Client: The target is a Macro domain-containing protein: MNGVQFVFVFGSNLAGRHGKGAALYAKQHFGAEYGVGVGRTGNAYAIPTKDRELRTLSLEVVEEGIKAFIEYARERAREAPYEIFILTPIGCGLAGHAKANIAEIFKRLSLPENVLLSNTWVTD

The starting nanobody is: QVQLQESGGGLVQAGGSLRLTCALSERTLNAKFMGWFRQPPGKEREFVASLFSRSGTTHYTDSVKGRFTISRDNAENTLYLQMNSLKTEDTAVYYCAAVGQVGGGGIRIPDYWGQGTQVTVSS

Predicted complex (target, then binder):
């Protein structure tokens, strides 16, 4: 570790294909691994927003993935306070959820301070 | 242009104390994360202490807990590291760092670093 460590938090499919969008960017630049659709690999954290057949997961299932991420980030704040998670607008791109619905989940779940919201999109 | 500037390093005898100062600038006043890192001779830079701005929550690496205190003075726009009971293994170049607001059209997160201040602890 040589300083502040940024961890890229992106929307994935459960198969971990990482073939397009933010997931491809995470694989290319942050250590997301093919075949891993949930959790931390390298300097990336996958929150599933699509199933193995690339169909959009329900908002309720996406919320459960967000809860798991928040629990993980809270533990990391204690164990590695130099890690800063960059949370992208997961589920709002290719998965098709309205940004307002995803934003409401973030507001309700009370993000820890080591999670920063990106105001930019990773992909085109 | 300098966005963080450390001072207060020097030579001190083991058991002694130093207070490091990091002057903040316009781009670092609203930082969400501020911290101190150090680079011992021949080693990689390592985490020392951090402060999260909203709650004031602090964290410390285990080797400095109870001896070092990170704090911020908002009136002076200054981050401090109070170092007590210094040991020879605390010898390092000390850096302050801040993480600014995430913005712009890219994915780069602006982090800012000082140039470092040498702390040497003699036995």
């Amino acid at each position: 570790m040589n300083g502040v460590q940024f961890v890229f938090v992106f929307g994935s499919n459960l198969a971990g294909r990482h073939g397009k969008g933010a997931a491809l960017y995470a694989k290319q630049h942050f250590g997301a691994e093919y075949g891993v659709g949930v959790g931390r690999t390298g300097n990336a954290y996958a929150i599933p927003t699509k199933d193995r057949e690339l169909r959009t997961l329900s908002l309720e299932v996406v919320e459960e993935g967000i809860k798991a991420f928040i629990e993980y980030a809270r533990e990391r704040a204690r164990e590695a306070p130099y890690e800063i998670f960059i949370l992208t607008p997961i589920g709002c791109g290719l998965a098709g959820h309205a940004k307002a619905n995803i934003a409401e989940i973030f507001k309700r779940l009370s993000l820890p301070e080591n999670v920063l919201l990106s105001n930019t999109w990773v992909t085109d | 242009q300098v966005q963080l500037q450390e001072s207060g390093g020097g030579l001190v005898q083991a058991g002694g104390s130093l207070r490091l100062t990091c002057a903040l600038s316009e781009r670092t006043l609203n930082a969400k994360f501020m911290g101190w890192f150090r680079q011992p001779p021949g080693k990689e830079r390592e985490f020392v202490a951090s402060l999260f701005s909203r709650s004031g929550t602090t964290h410390y690496t285990d080797s400095v807990k109870g001896r070092f205190t990170i704090s911020r003075d908002n009136a002076e726009n200054t981050l401090y590291l109070q170092m007590n009971s210094l040991k020879t293994e605390d010898t390092a170049v000390y850096y302050c760092a801040a993480v600014g607001q995430v913005g712009g059209g890219g994915i780069r997160i602006p982090d800012y670093w000082g140039q470092g201040t040498q702390v040497t602890v003699s036995s």

Consultant: All structures and effects here are computed rather than measured, and come from comparing predicted interfaces.

Client: Numbering sequentially along each chain, the first trial is V99→T in the binder's CDR3. The valine rests against target V4 and F6. What happens?

Consultant: Computed binding goes down sharply, and no reliable pose emerges. Threonine is nearly valine's shape, so the likely cost is placing a hydroxyl against nonpolar side chains.

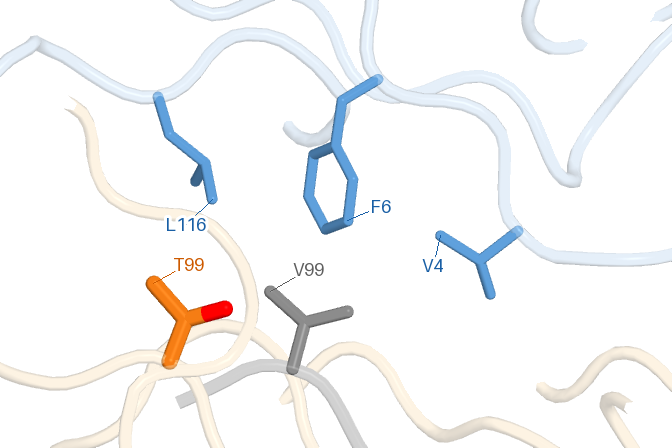
V99→T with target V4, F6 and L116, showing the old side chain in gray, the new one in orange and target residues in blue. The close-ups each come from a single predicted structure, whose polar contacts are dashed; only those that persist from model to model count as bonds in the text.

Client: What about F33→V in CDR1, where the ring touches target V4, Y82 and I84?

Consultant: It is predicted to be strongly deleterious. The binder's placement becomes uncertain, but valine is probably too short to span that hydrophobic patch.

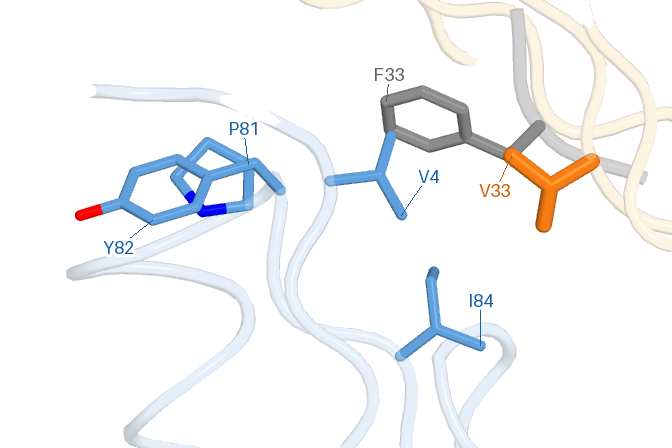
F33→V beside target V4, P81, Y82 and I84.

Client: The next trial pairs F52→R in CDR2 with I107→V in CDR3. The phenylalanine meets target I84, E113 and N114, and the isoleucine meets target Y25 and F30.

Consultant: The pair is expected to reduce affinity, so the starting design remains the current lead. There is no trustworthy pose to inspect. Both substitutions could remove hydrophobic contact, and neither can be blamed alone.

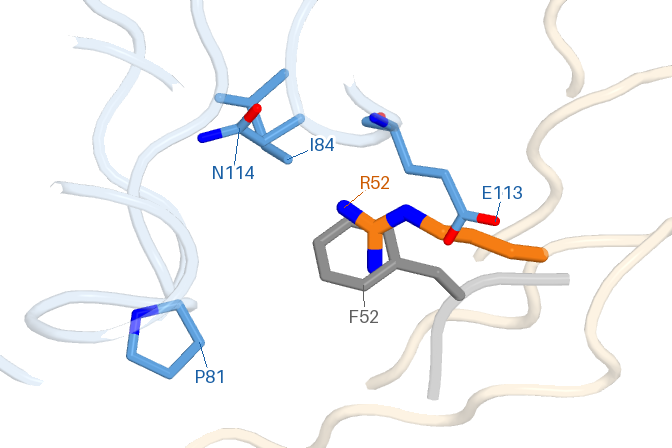
F52→R beside target P81, I84, E113 and N114.

Client: And K32→F in CDR1? The lysine lies against target L116.

Consultant: Computed binding goes up greatly, and this becomes the current lead. The ring contacts target I84, N114, V115 and L116, a largely nonpolar strand surface that plausibly suits it better than a charged side chain. In CDR2, binder R54 gains hydrogen bonds to the backbone of target P112 and E113, and binder T57 bonds to E113 too. Binder V102 loses its contact with target L116.

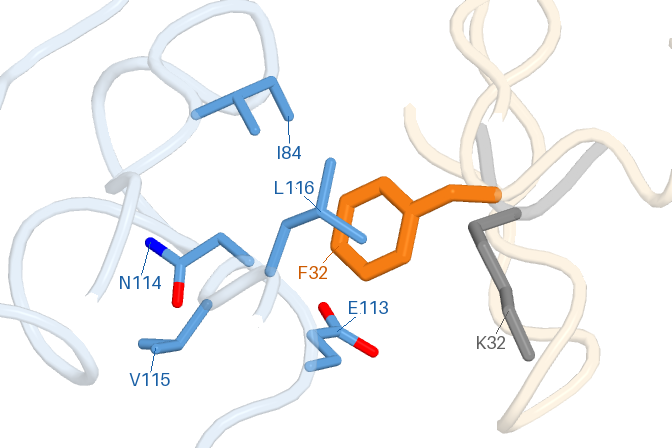
K32→F with target I84, E113, N114, V115 and L116.

Client: How do S55→T in CDR2 and I107→L in CDR3 fare together? In the current lead, the serine hydrogen-bonds to target E113, and the isoleucine touches target F8 and Y25.

Consultant: They are predicted to be beneficial, and both are carried forward. The threonine leans on target E113 without the hydrogen bond, while the leucine keeps the same partners. Binder R54 shifts a hydrogen bond from the backbone of target E113 to that of L111, and binder H59 reaches target A77. Binder V99 takes over from binder F52 against target I84. The gain may come from this resettling, but cannot be assigned to either substitution.

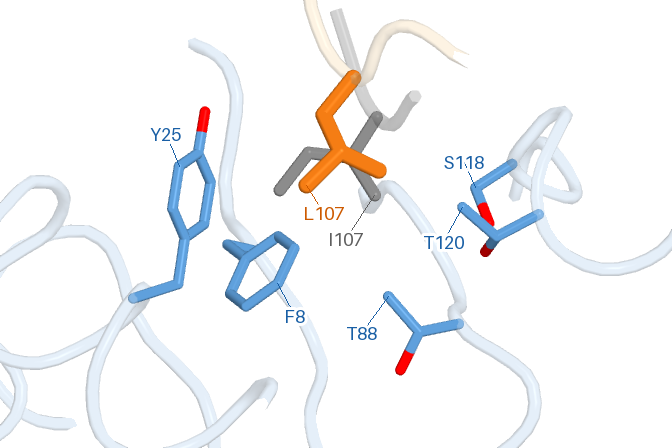
I107→L with target F8, Y25, T88, S118 and T120.

Client: What does V99→L do, now that the valine sits against target V4, F6 and I84?

Consultant: A large drop in affinity is expected, with no dependable pose. Leucine is still hydrophobic, but longer and differently branched. Taken with the threonine result, this suggests a snug site that needs both valine's shape and its nonpolar character.

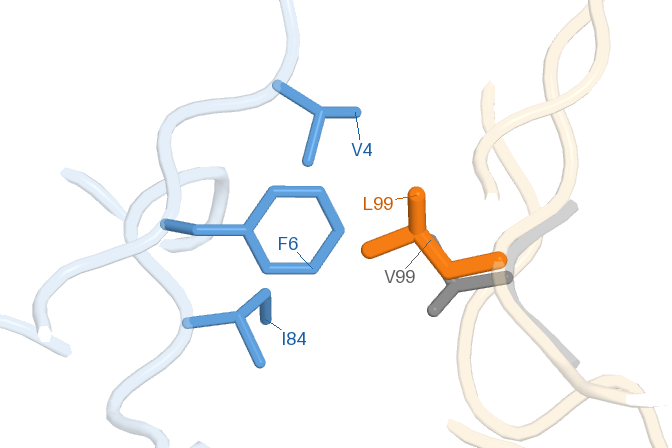
V99→L among target V4, F6 and I84.

Client: And F33→L? That ring currently contacts target V4 and I84.

Consultant: Computed binding falls steeply, and the binder cannot be placed with confidence. Since neither leucine nor valine replaces it, the ring's reach or flat face probably matters.

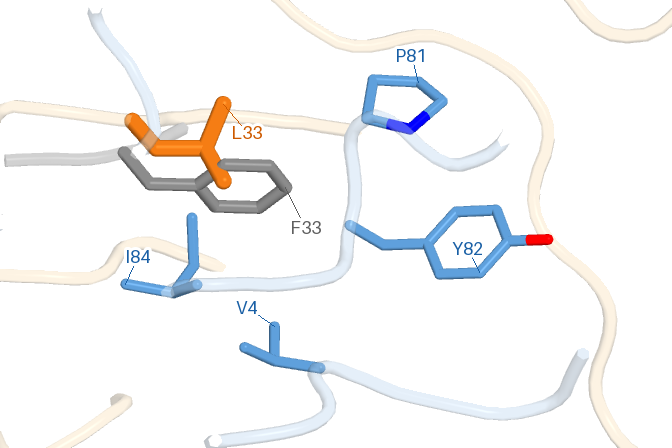
F33→L beside target V4, P81, Y82 and I84.

Client: Next is F32→Y, where phenylalanine covers target I84, N114, V115 and L116.

Consultant: This is predicted to be highly deleterious. Tyrosine keeps target I84 and L116 and hydrogen-bonds to the E113 backbone, but gives up N114 and V115. Binder R54 loses its bonds to the backbone of target L111 and P112, although other contacts appear, including binder T55 bonding to target E113. Accommodating the hydroxyl seems to disturb the fit more than the new bonds repay.

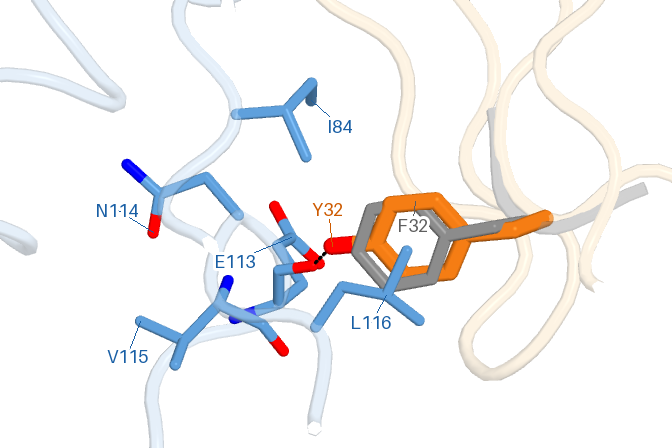
F32→Y with target I84, E113, N114, V115 and L116.

Client: What about F32→L, replacing the same ring on the same patch?

Consultant: It is expected to reduce affinity greatly. No convincing pose results, so I can only infer that leucine fills the space less well than a flat ring.

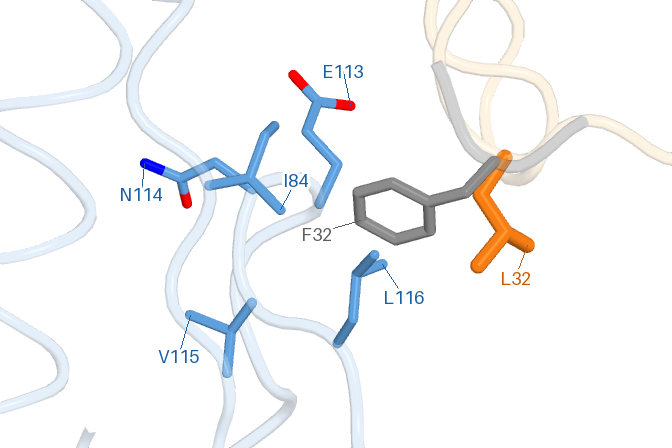
F32→L with target I84, E113, N114, V115 and L116.

Client: In CDR3, Q101 touches target L116. What comes of Q101→M?

Consultant: The substitution is predicted to be neutral, and the current lead stays. Methionine makes no consistent contact with the target, suggesting that the glutamine's contact contributes little.

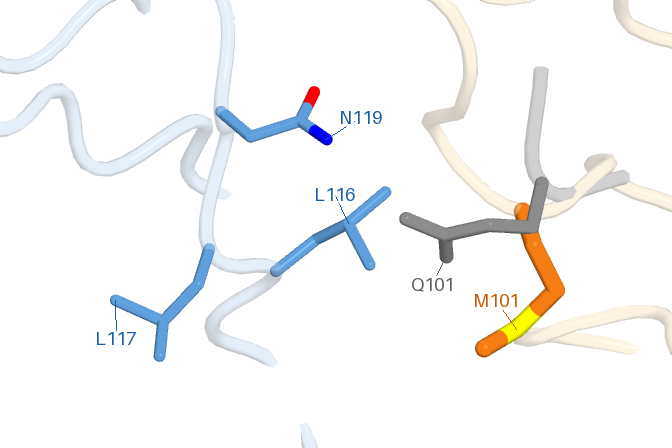
Q101→M near target L116, L117 and N119.

Client: How about F32→V, at the ring lying across target I84 and N114 through L116?

Consultant: Computed binding goes down by a wide margin. Valine reaches only target L116. Binder F52 regains target I84, but binder V99 loses it, and binder H59 loses a hydrogen bond to target E113. Valine appears too small to cover the patch.

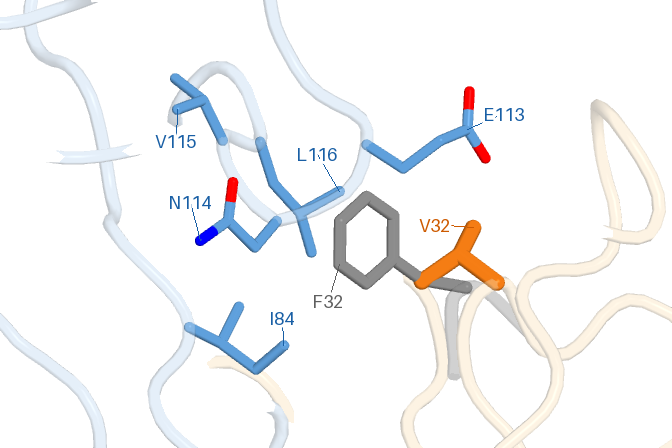
F32→V with target I84, E113, N114, V115 and L116.

Client: And F32→M, starting from those same ring contacts?

Consultant: It too is predicted to be strongly deleterious. Methionine reaches target I84, N114 and L116 but misses V115. Binder T55 and T57 gain hydrogen bonds to target E113, while binder R54 and H59 lose theirs to target P112 and A77, respectively. A flexible chain apparently cannot reproduce the fit of a rigid, unsubstituted ring.

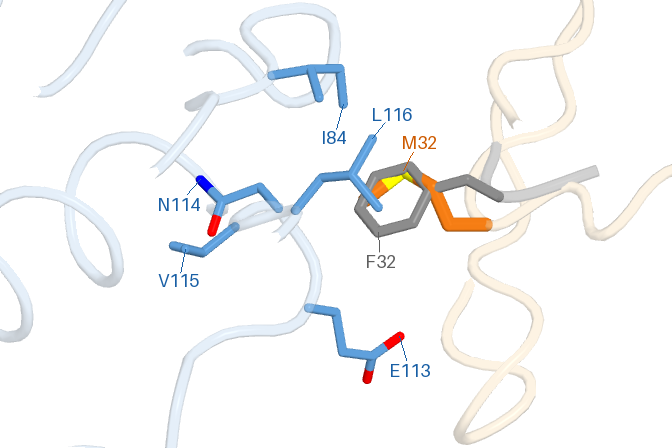
F32→M with target I84, E113, N114, V115 and L116.

Client: Another trial combines S50→F in CDR2 with I109→Y in CDR3. The serine only grazes target P81, and the isoleucine contacts target F6 and L116.

Consultant: Together they are expected to reduce affinity severely. Yet the phenylalanine meets target P81 and Y82, and the tyrosine touches target F6, I86 and L116 and hydrogen-bonds to the L117 and N119 backbone. Meanwhile, binder F37 loses target V4, and binder V99 loses target I84. The added bulk may pry the central contacts apart, though either substitution could be responsible.

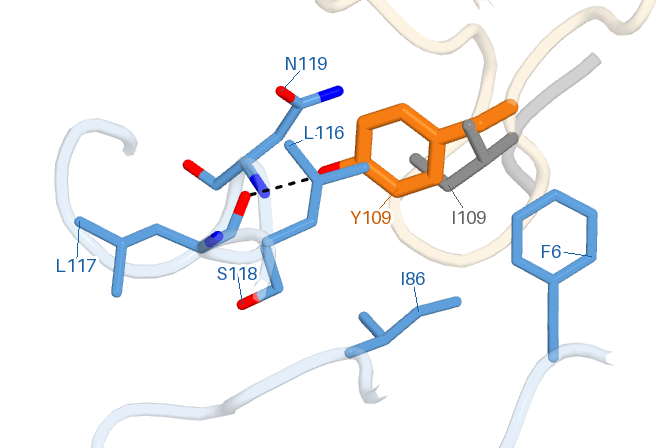
I109→Y with target F6, I86, L116, L117, S118 and N119.

Client: What about I109→T alone, with the isoleucine again on target F6 and L116?

Consultant: This is expected to enhance affinity, and it joins the current lead. Threonine sits against target F6 and I86, and binder T55 and T57 gain hydrogen bonds to target E113. A smaller branched residue may let the binder settle better. Those bonds alone are an unlikely explanation, since they also appear with F32→M.

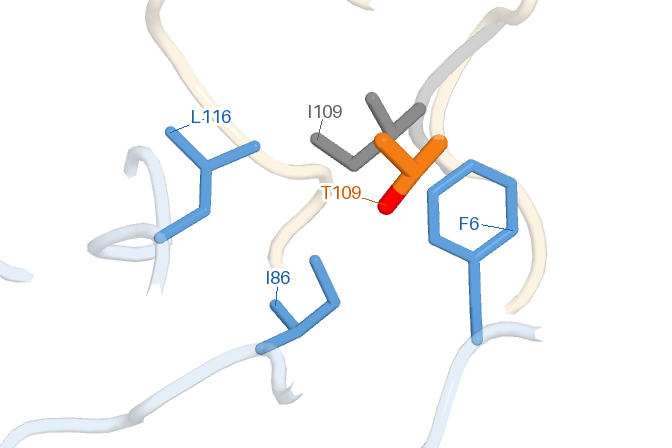
I109→T beside target F6, I86 and L116.

Client: In CDR3, G103 forms backbone-to-backbone hydrogen bonds with target L117 and N119. How does G103→S fare?

Consultant: Computed binding goes down, so glycine stays. The serine's backbone still bonds to target N119, but no longer to L117, and binder F47 picks up target M1. Glycine probably permits a close approach or backbone shape that a side chain hinders.

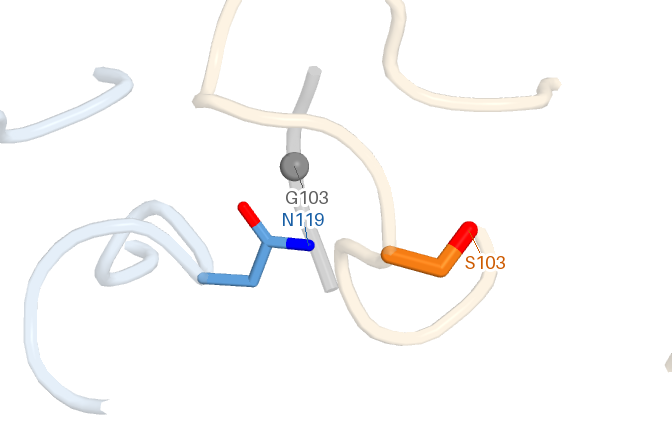
G103→S near target N119, with the old binder laid onto the new pose.

Client: And T57→D in CDR2? The threonine touches target E113 and hydrogen-bonds to it.

Consultant: Predicted binding is essentially unchanged, and the substitution is not kept. Aspartate puts a negative charge near target E113, and binder H59 loses its bond to the backbone of target A77. Both look unfavorable, so the contacts do not explain this tolerance.

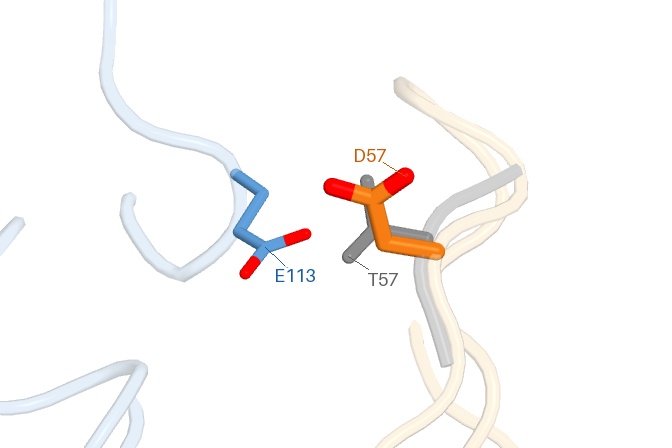
T57→D beside target E113.

Client: What about L107→N in CDR3, where leucine rests on target Y25?

Consultant: It is predicted to be neutral, leaving the current lead in place. Asparagine only brushes target Y25, which suggests that packing against this helix adds little.

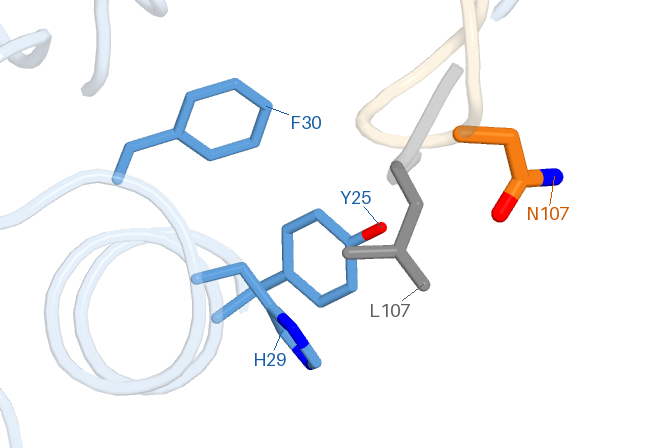
L107→N near target Y25, H29 and F30.

Client: Which design comes out best overall?

Consultant: The one carrying K32→F, S55→T, I107→L and I109→T. Its computed binding is far better than the start's, and its interface is confidently predicted. Its sequence is: QVQLQESGGGLVQAGGSLRLTCALSERTLNAFFMGWFRQPPGKEREFVASLFSRTGTTHYTDSVKGRFTISRDNAENTLYLQMNSLKTEDTAVYYCAAVGQVGGGGLRTPDYWGQGTQVTVSS

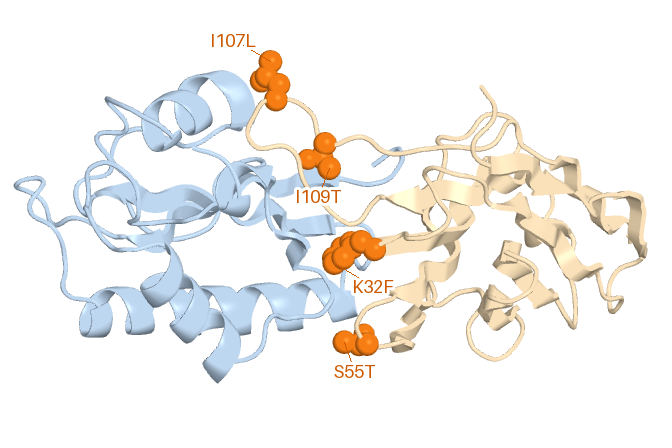
The final complex, with the target in pale blue, the binder in pale orange and side chains that differ from the start as orange spheres.

Client: So what does this target want from a binder?

Consultant: The predictions favor closely fitted nonpolar side chains on the target's strand residues V4, F6, I84, V115 and L116. In the binder, that means phenylalanine at 32 and 33 and valine at 99, with a compact threonine at 109. Glycine is favored at 103, where the backbone pairs with target L117 and N119.

Around that core, binder R54, T55 and H59 hydrogen-bond to the target loop from L111 to E113. Framework residues F37, R45, F47 and W113 cover the target's N-terminal stretch and its P81 and Y82, though no trial tests them. Binder positions 57, 101 and 107 look more forgiving.

The predictions argue against aliphatic replacements for either CDR1 ring, a hydroxyl at 32 or 99, extra length at 99, serine at 103, and bulky rings at 50 and 109 together. They favor preserving the fit of the hydrophobic core over adding contacts at its expense.